User: The target is a thioesterase domain-containing protein from Croceicoccus.

Target sequence: MTWTIGAADHFVGSVLGRLFVRAESDGCARVRLEPLEHHRNVNGVYHGGAILSLIDSAIFPATMLLTGKTDLNVATIDLQTQFVAPGDLDRPLDALVTLTRETGRMTFTRGVVVQDDDVVASFTALQRKIAG

Starting antibody Fv, each chain numbered sequentially: VH: DVQLQESGPSLVKPSQTLSLTCSVTGDSVSKGYWSWIRKFPGNRLEYMGYVFPLGAVSYNPSLKSRISITRDTSKNQYYLDLNSVTTEDTATYYCANTPRGYWGQGTLVTVSA VL: DIVLTQSPATLSVTPGNSVSLSCRASQSVRMSLHWYQQKSHESPRLLIKYRKKLMSGIPSRFSGSGSGTDFTLSINSVETEDFGMYFCQQDGGSPRTFGGGTKLEIK

Folding the sequences together gives this model.
């Protein structure tokens, strides 16, 4: 199942546009950003801030998809990202998100951002569950 | 130059497991997307599934109860196992890295009593 | 599953003329539509990714257009080596699917 996030007047919609979320496999969610011209940096590739924003925006819906919990609410405590290669605007970016562990109070996630086979970034993240 | 080559039996009996190997040279199976695709008589192509970064696999739901795709990074190979085959599984089987456009030559597997 | 419907099923053309091959998706695949060629006794050959990105080594007489649900592969001035099957493939939805193909044959 594919759904979209990034409606209208929120940060994601204004900065990134729509994000497309689906299960890629058992245990991996894919969150796709399709290129828009304002994602371009001065060197003509994806802005690092757009890549960071994709990662941050992808974690919550990916966690919902991977846990099957539609009422899960989380706050990001930690996000660490390594930029491995520039992203070209001829192709979408895919955040491939896995859930390393879910505890009663925390979720631990990690993944990569890719374009096809090309790794653009890697990341790890920690979220705290918050009361709805 | 990246090369992929399928190997395995050309004839399999119904109800048995079809097992194929893809040998890869010039690139690592530990990175990227490595797929199995089959072409039925009549030119219909089916994307069966793939392994991808982070060691995960994605299967076509129509095959999910019967298919397994695994890899061995030390041999730089990846594998298809398709259980409980019927004559409807007769096809030419390809291994491929579709994002980069690399395909094996294909191997015809016939399922027949 | 997202169904890709290719038309026509067979297209006969005299070398030197131009052709267009259609691929229509049952639901939007946005930009995620790719084109392959397969000649007799050969493996599929990737021609175009993401609707219009021509792969390295593919002649410039090939081009692609479209988005969403309607996509076109165009071949300007068809050459004899272009005859064969053409398939579209999508990865905008899961599972990944192929079209039924268009056979390009000599008139």
């Amino acid at each position: 199942m594919t759904w979209t996030i990034g409606a209208a007047d929120h940060f994601v919609g204004s900065v990134l546009g729509r994000l497309f979320v689906r299960a890629e496999s058992d245990g991996c969610a894919r969150v796709r950003l399709e290129p828009l011209e304002h994602h371009r940096n001065v060197n003509g590739v994806y802005h690092g801030g757009a890549i960071l924003s994709l990662i941050d925006s992808a974690i919550f819906p990916a966690t919902m998809l991977l846990t099957g919990k539609t009422d899960l609410n989380v706050a990001t405590i930690d996000l660490q990202t390594q930029f491995v290669a520039p992203g070209d605007l001829d192709r979408p970016l895919d955040a491939l998100v896995t859930l390393t562990r879910e505890t009663g109070r925390m979720t631990f996630t990690r993944g990569v951002v890719v374009q096809d086979d090309d790794v653009v970034a890697s990341f790890t993240a920690l979220q705290r569950k918050i009361a709805g | 130059d990246v090369q992929l080559q399928e190997s395995g039996p050309s004839l399999v009996k119904p109800s048995q497991t079809l097992s194929l190997t893809c040998s890869v040279t010039g690139d690592s199976v530990s990175k990227g997307y490595w797929s199995w695709i089959r072409k039925f008589p009549g030119n219909r192509l089916e994307y069966m599934g793939y392994v991808f970064p982070l060691g995960a696999v994605s299967y076509n739901p129509s095959l999910k109860s019967r298919i397994s795709i695994t890899r061995d990074t030390s041999k730089n190979q990846y594998y298809l196992d398709l259980n409980s085959v019927t004559t409807e599984d007769t096809a030419t089987y390809y291994c491929a890295n579709t994002p980069r456009g690399y395909w094996g030559q294909g191997t015809l597997v016939t399922v027949s009593a | 599953d997202i169904v890709l419907t290719q038309s026509p099923a067979t297209l006969s053309v005299t070398p030197g003329n131009s052709v267009s091959l259609s691929c229509r998706a049952s639901q939007s695949v946005r930009m995620s539509l790719h084109w392959y060629q397969q000649k007799s006794h050969e493996s599929p050959r990737l021609l175009i990714k993401y609707r219009k990105k021509l792969m390295s080594g593919i002649p410039s007489r090939f081009s692609g257009s479209g988005s969403g649900t309607d996509f076109t592969l165009s071949i300007n001035s068809v050459e004899t080596e272009d005859f064969g099957m053409y398939f579209c493939q999508q990865d905008g939805g899961s599972p990944r699917t192929f079209g039924g193909g268009t056979k390009l044959e000599i008139k």

Reply: All structures and binding outcomes here are computed, not measured.

User: Light-chain Tyr50 lies against target Arg91, Pro92 and Asp116, and hydrogen-bonds to Asp116. With Tyr50 to Arg, which way does binding move?

Reply: Sharply downward in the prediction, with no reliable pose. Arginine probably cannot replace the ring's packing, and it brings positive charge near target Arg91. The starting design remains the reference.

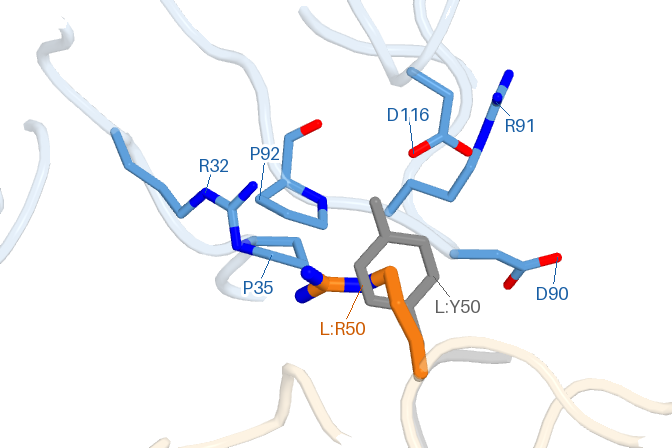
Light-chain Tyr50 to Arg, overlaid on the reference pose near target Arg91, Pro92 and Asp116, with the old side chain gray, the new orange and target residues blue. These views use one predicted model apiece and draw its polar contacts as dashes; only those that persist from model to model count as bonds in the text.

User: The next mutant combines heavy-chain Tyr33 to Met, Tyr50 to Phe and Leu54 to Tyr with light-chain Asp91 to Leu. In order, the originals contact target Asp116 and Asp117; Glu24; Leu96 and Val112; and Arg22, Arg30 and Arg32. Would it outcompete the reference?

Reply: No, it is predicted to lose badly, and its placement is uncertain. Losing the hydrogen bond to target Glu24 and the salt bridge to Arg32 may contribute, but no mutation is isolated.

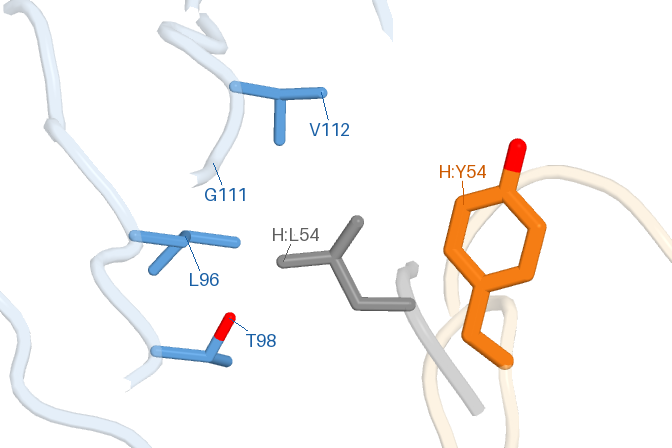
Heavy-chain Leu54 to Tyr, overlaid on the reference pose near target Leu96 and Val112.

User: Take heavy-chain Asn97 to Leu with light-chain Tyr50 to Ser, Gly92 to Ser and Gly93 to Ala. Asn97 hydrogen-bonds to target Asp117, Tyr50 covers target Pro92 and its neighbors, and both glycines make backbone hydrogen bonds to target Arg22. Is this a better binder?

Reply: No, a far poorer one in the model, without a dependable pose. Leucine's side chain cannot hydrogen-bond and serine is much smaller than tyrosine, either of which could matter.

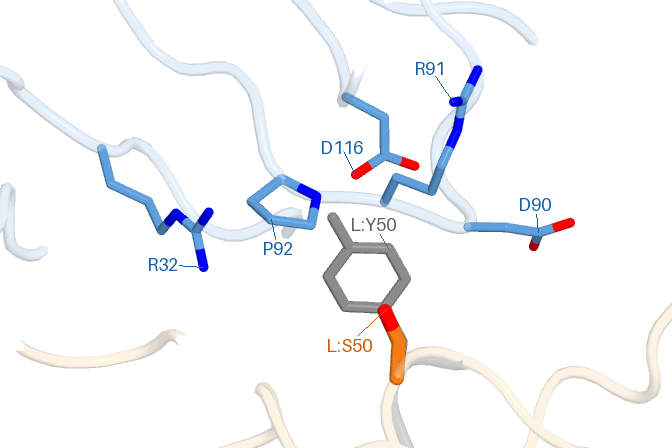
Light-chain Tyr50 to Ser, overlaid on the reference pose near target Arg91, Pro92 and Asp116.

User: Heavy-chain Gly32 grazes target Asp117, while light-chain Lys49, Lys53 and Asp91 form salt bridges with target Asp116, Asp88 and Arg32. How does binding shift with Gly32 to Asn, Lys49 to Tyr, Lys53 to Glu and Asp91 to Tyr?

Reply: Predicted binding deteriorates greatly, and no trustworthy complex emerges. Removing or reversing these charges together plausibly spoils the electrostatic match.

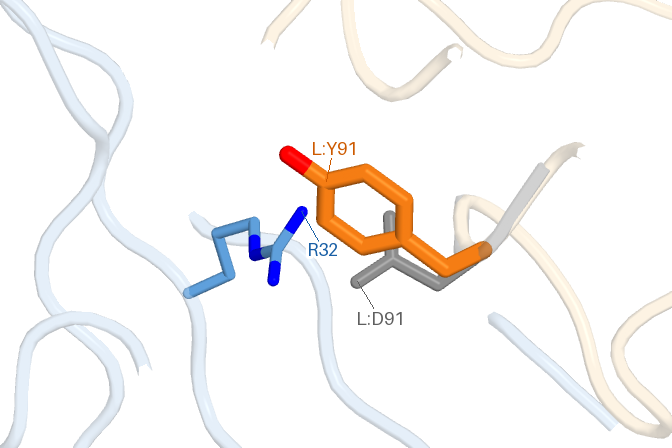
Light-chain Asp91 to Tyr, overlaid on the reference pose beside target Arg32.

User: Heavy-chain Ser58 hydrogen-bonds to the backbone of target Glu24. Would Ser58 to Asn beat the reference?

Reply: Plausibly not; the predictions look evenly matched. Asparagine keeps that bond, so either small polar residue seems adequate. Light-chain Asp91 loses its links to target Arg30 and Arg32 without evident cost. The reference stays.

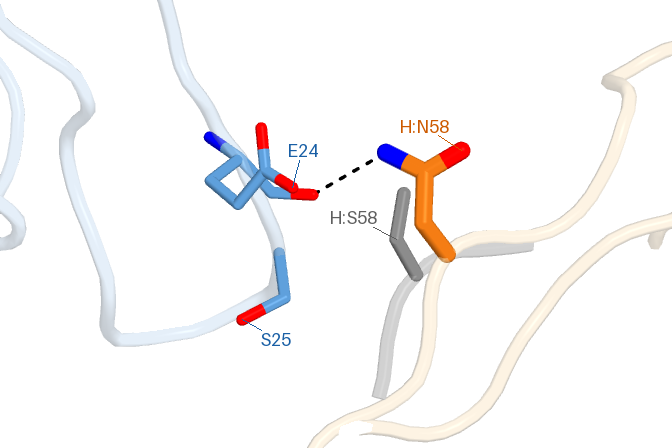
Heavy-chain Ser58 to Asn beside target Glu24 and Ser25.

User: Consider heavy-chain Tyr50 to Asn and Val57 to Ser, plus light-chain Arg30 to Tyr and Asp91 to Trp. In order, the originals bond to target Glu24, brush Ser25, meet Phe20 and Glu34, and engage Arg22, Arg30 and Arg32. Does this bind better?

Reply: No, it is expected to bind much worse, and cannot be placed with confidence. Giving up the salt bridge to target Glu34 or crowding in tryptophan could be responsible, among other possibilities.

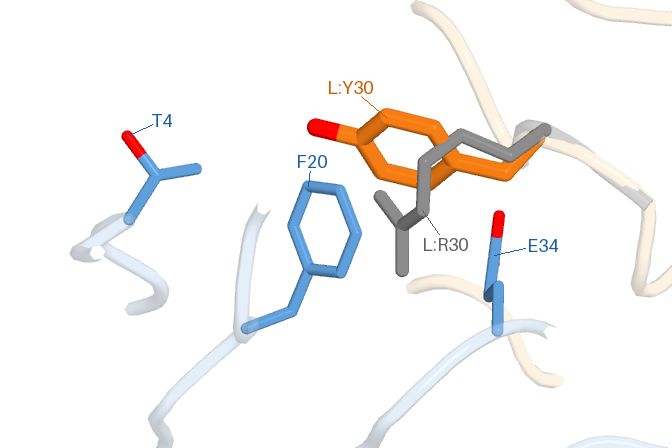
Light-chain Arg30 to Tyr, overlaid on the reference pose near target Phe20 and Glu34.

User: Heavy-chain Val57 only brushes target Ser25. Which direction does Val57 to Tyr take binding?

Reply: Upward: modelled binding improves, and this becomes the reference. The larger side chain rests on target Ser25. Heavy-chain Tyr33 and Tyr50 gain hydrogen bonds to target Arg30, while heavy-chain Phe52 trades target Glu24, Ser25 and Cys28 for Val114. The benefit may come from the added packing or this rearrangement.

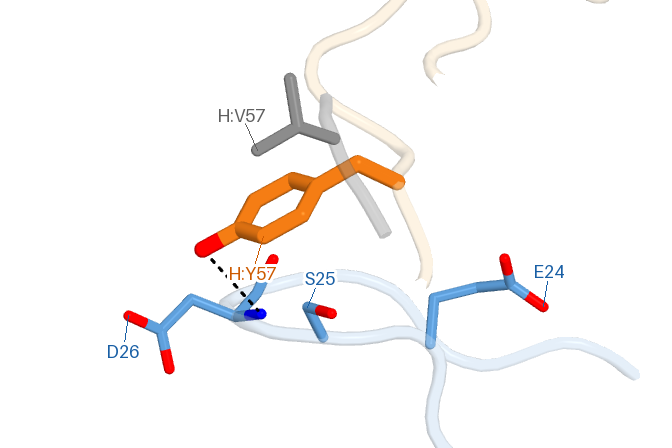
Heavy-chain Val57 to Tyr beside target Glu24, Ser25 and Asp26.

User: Now heavy-chain Tyr33 to Gln, Phe52 to Glu, Tyr57 to Asn and Pro99 to Lys. In order, these touch target Arg30, Asp116 and Asp117; Leu96 and Val114; Ser25; and Asp116. Would the mutant outcompete the reference?

Reply: No, it loses heavily in the prediction. Heavy-chain Gln33 makes only glancing contact, Asn57 makes no lasting one, and Glu52 sits near the like-charged target Glu24. Heavy-chain Lys99 gains a salt bridge to target Asp116 but approaches Arg32. Lost aromatic packing and repulsion probably outweigh that bridge.

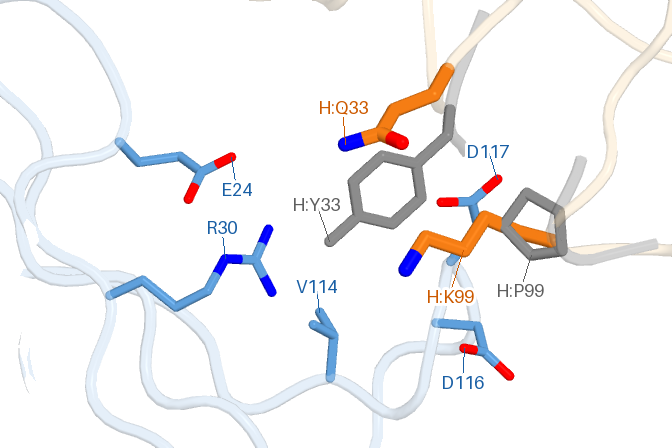
Heavy-chain Tyr33 to Gln and Pro99 to Lys near target Arg30, Asp116 and Asp117.

User: Heavy-chain Pro99 rests on target Asp116, and light-chain Lys53 now pairs with target Asp90. Does Pro99 to Asn with Lys53 to Leu make a better binder?

Reply: Yes, it is the better binder by prediction, and the new reference. Heavy-chain Asn99 lies against target Asp116 and Asp117, hydrogen-bonding to the latter, and light-chain Leu53 replaces the salt bridge with packing on Asp90. Heavy-chain Phe52 returns to its earlier contacts, and the recently gained bonds to target Arg30 disappear. An amide should suit this acidic loop, though either mutation could account for the gain.

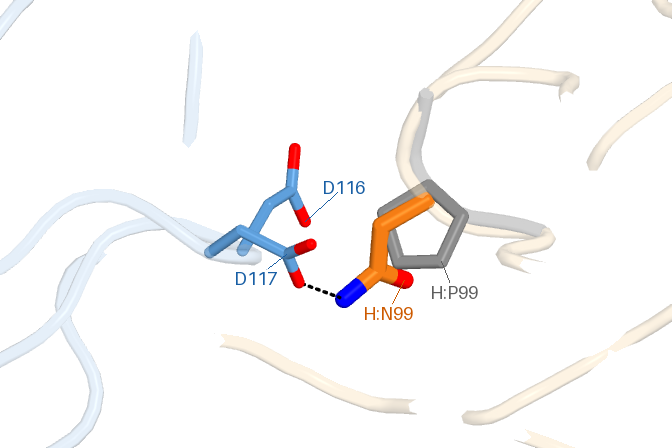
Heavy-chain Pro99 to Asn beside target Asp116 and Asp117.

User: With heavy-chain Asn99 bonded to target Asp117, how does Asn99 to Asp change binding?

Reply: It falls steeply in the model. Aspartate still touches target Asp116, but the bond to Asp117 goes and some contacts elsewhere slip. The shape is nearly unchanged, so the likely cause is swapping a hydrogen-bond donor for a negative charge beside target aspartates.

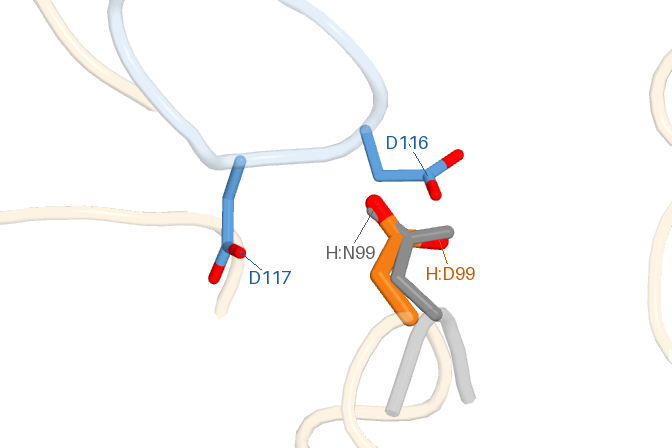
Heavy-chain Asn99 to Asp beside target Asp116 and Asp117.

User: Next are heavy-chain Tyr33 to Phe, Pro53 to Leu, Ala56 to Gly and Tyr57 to Val. Tyr33 has a backbone hydrogen bond with target Asp117, Pro53 has no regular partner, and Ala56 and Tyr57 now just skim target Ser25. Would this outcompete the reference?

Reply: Yes, the prediction suggests it would, so it takes over as the reference. Heavy-chain Phe33 keeps the backbone bond, Leu53 lightly touches target Leu96, Val112, Val114 and Val119, and Gly56 and Val57 skim Ser25. Leucine may suit that hydrophobic patch, but the contacts explain little: light-chain Asp91 and Gly93 actually lose polar links, and light-chain Arg96 nears target Arg30.

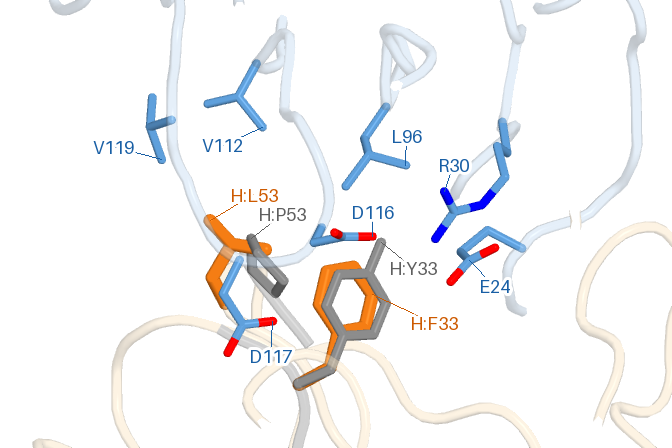
Heavy-chain Tyr33 to Phe and Pro53 to Leu near target Leu96, Val112, Asp117 and Val119.

User: Heavy-chain Arg100 lies on target Asp117 and forms a salt bridge with Asp118; light-chain Lys49 pairs with target Asp116. Is Arg100 to Tyr with Lys49 to Val a better binder?

Reply: No, it is predicted to be far poorer, with no settled pose. The acidic loop probably needs positive partners, though the cost cannot be divided between the mutations.

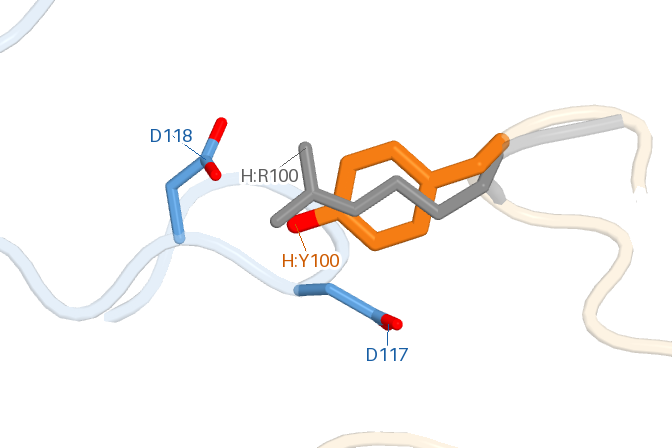
Heavy-chain Arg100 to Tyr, overlaid on the reference pose beside target Asp117 and Asp118.

User: Light-chain Gly92 makes a backbone hydrogen bond to target Arg22. Which way does Gly92 to Leu move binding?

Reply: Neither way, as computed, so the reference stands. Leucine keeps the bond and adds packing on target Phe20, and light-chain Gly93 regains its bond to Arg22. Light-chain Arg30 and Arg96 approach target Arg18 and Arg22, however, perhaps cancelling the benefit.

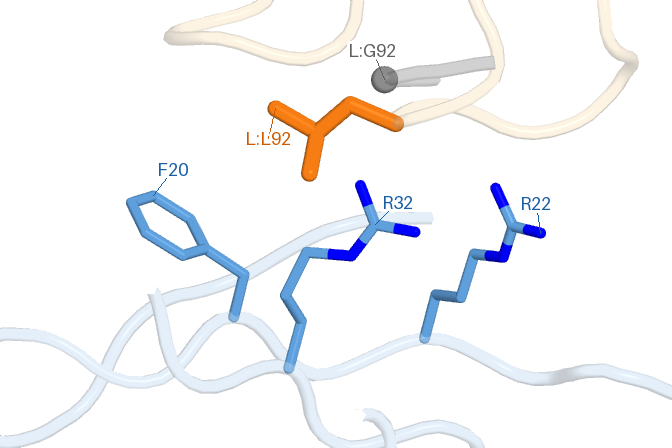
Light-chain Gly92 to Leu near target Phe20, Arg22 and Arg32.

User: Take heavy-chain Asn97 to Arg with light-chain Arg30 to Met, Met31 to Phe and Tyr50 to Ile. In order, the originals contact target Asp117; Phe20 and Glu34; Glu34, Pro35 and Pro92; and Arg91, Pro92 and Asp116. Would it beat the reference?

Reply: No, it is expected to lose by a wide margin, and its pose is unreliable. Methionine cannot form the salt bridge and isoleucine lacks tyrosine's ring and hydroxyl, but the cause remains unresolved.

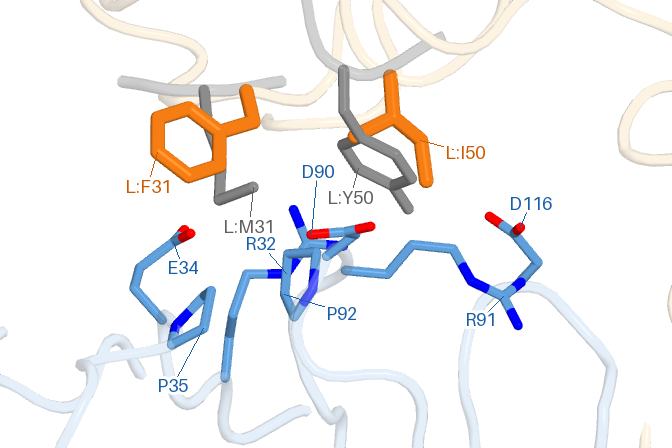
Light-chain Met31 to Phe and Tyr50 to Ile near target Pro35, Pro92 and Asp116.

User: Which design is best overall, and what does this target want?

Reply: The best carries heavy-chain Tyr33 to Phe, Pro53 to Leu, Ala56 to Gly and Pro99 to Asn, plus light-chain Lys53 to Leu. Heavy-chain position 57 is back to valine. Its modelled interface is confident, and its predicted binding far exceeds the start's.

Final sequence: VH: DVQLQESGPSLVKPSQTLSLTCSVTGDSVSKGFWSWIRKFPGNRLEYMGYVFLLGGVSYNPSLKSRISITRDTSKNQYYLDLNSVTTEDTATYYCANTNRGYWGQGTLVTVSA VL: DIVLTQSPATLSVTPGNSVSLSCRASQSVRMSLHWYQQKSHESPRLLIKYRKLLMSGIPSRFSGSGSGTDFTLSINSVETEDFGMYFCQQDGGSPRTFGGGTKLEIK

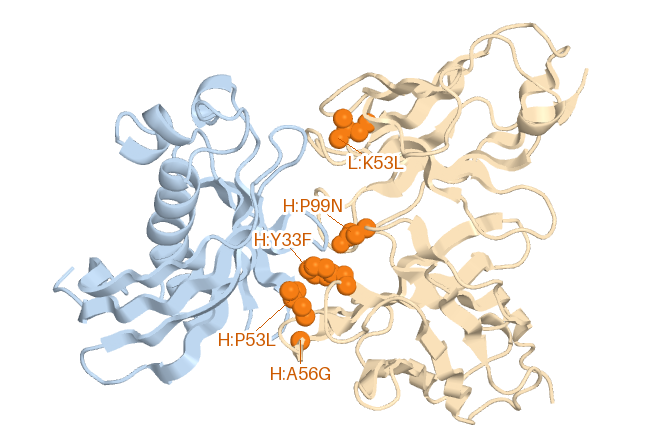
The final complex, with the target pale blue, the binder pale orange and side chains that differ from the start as orange spheres.

The predictions favor meeting the target's Asp116 to Asp118 loop with hydrogen-bond donors and positive charges: heavy-chain Asn97, Asn99 and Arg100, and light-chain Lys49. They also favor light-chain Tyr50 against target Arg91, Pro92 and Asp116.

Support elsewhere comes from combined mutations and retained contacts, so it is less direct. Preferred designs keep heavy-chain Tyr50 and Phe52 near target Glu24, hydrophobic heavy-chain residues such as Leu54 over target Leu96 and Val112, light-chain Arg30 paired with target Glu34, and backbone bonds from light-chain positions 91 and 92 to target Arg22. Heavy-chain positions 57 and 58 and light-chain position 92 tolerate some variation.

The predictions argue against aspartate at heavy-chain position 99, arginine at light-chain position 50, and removing several salt bridges or aromatic contacts at once.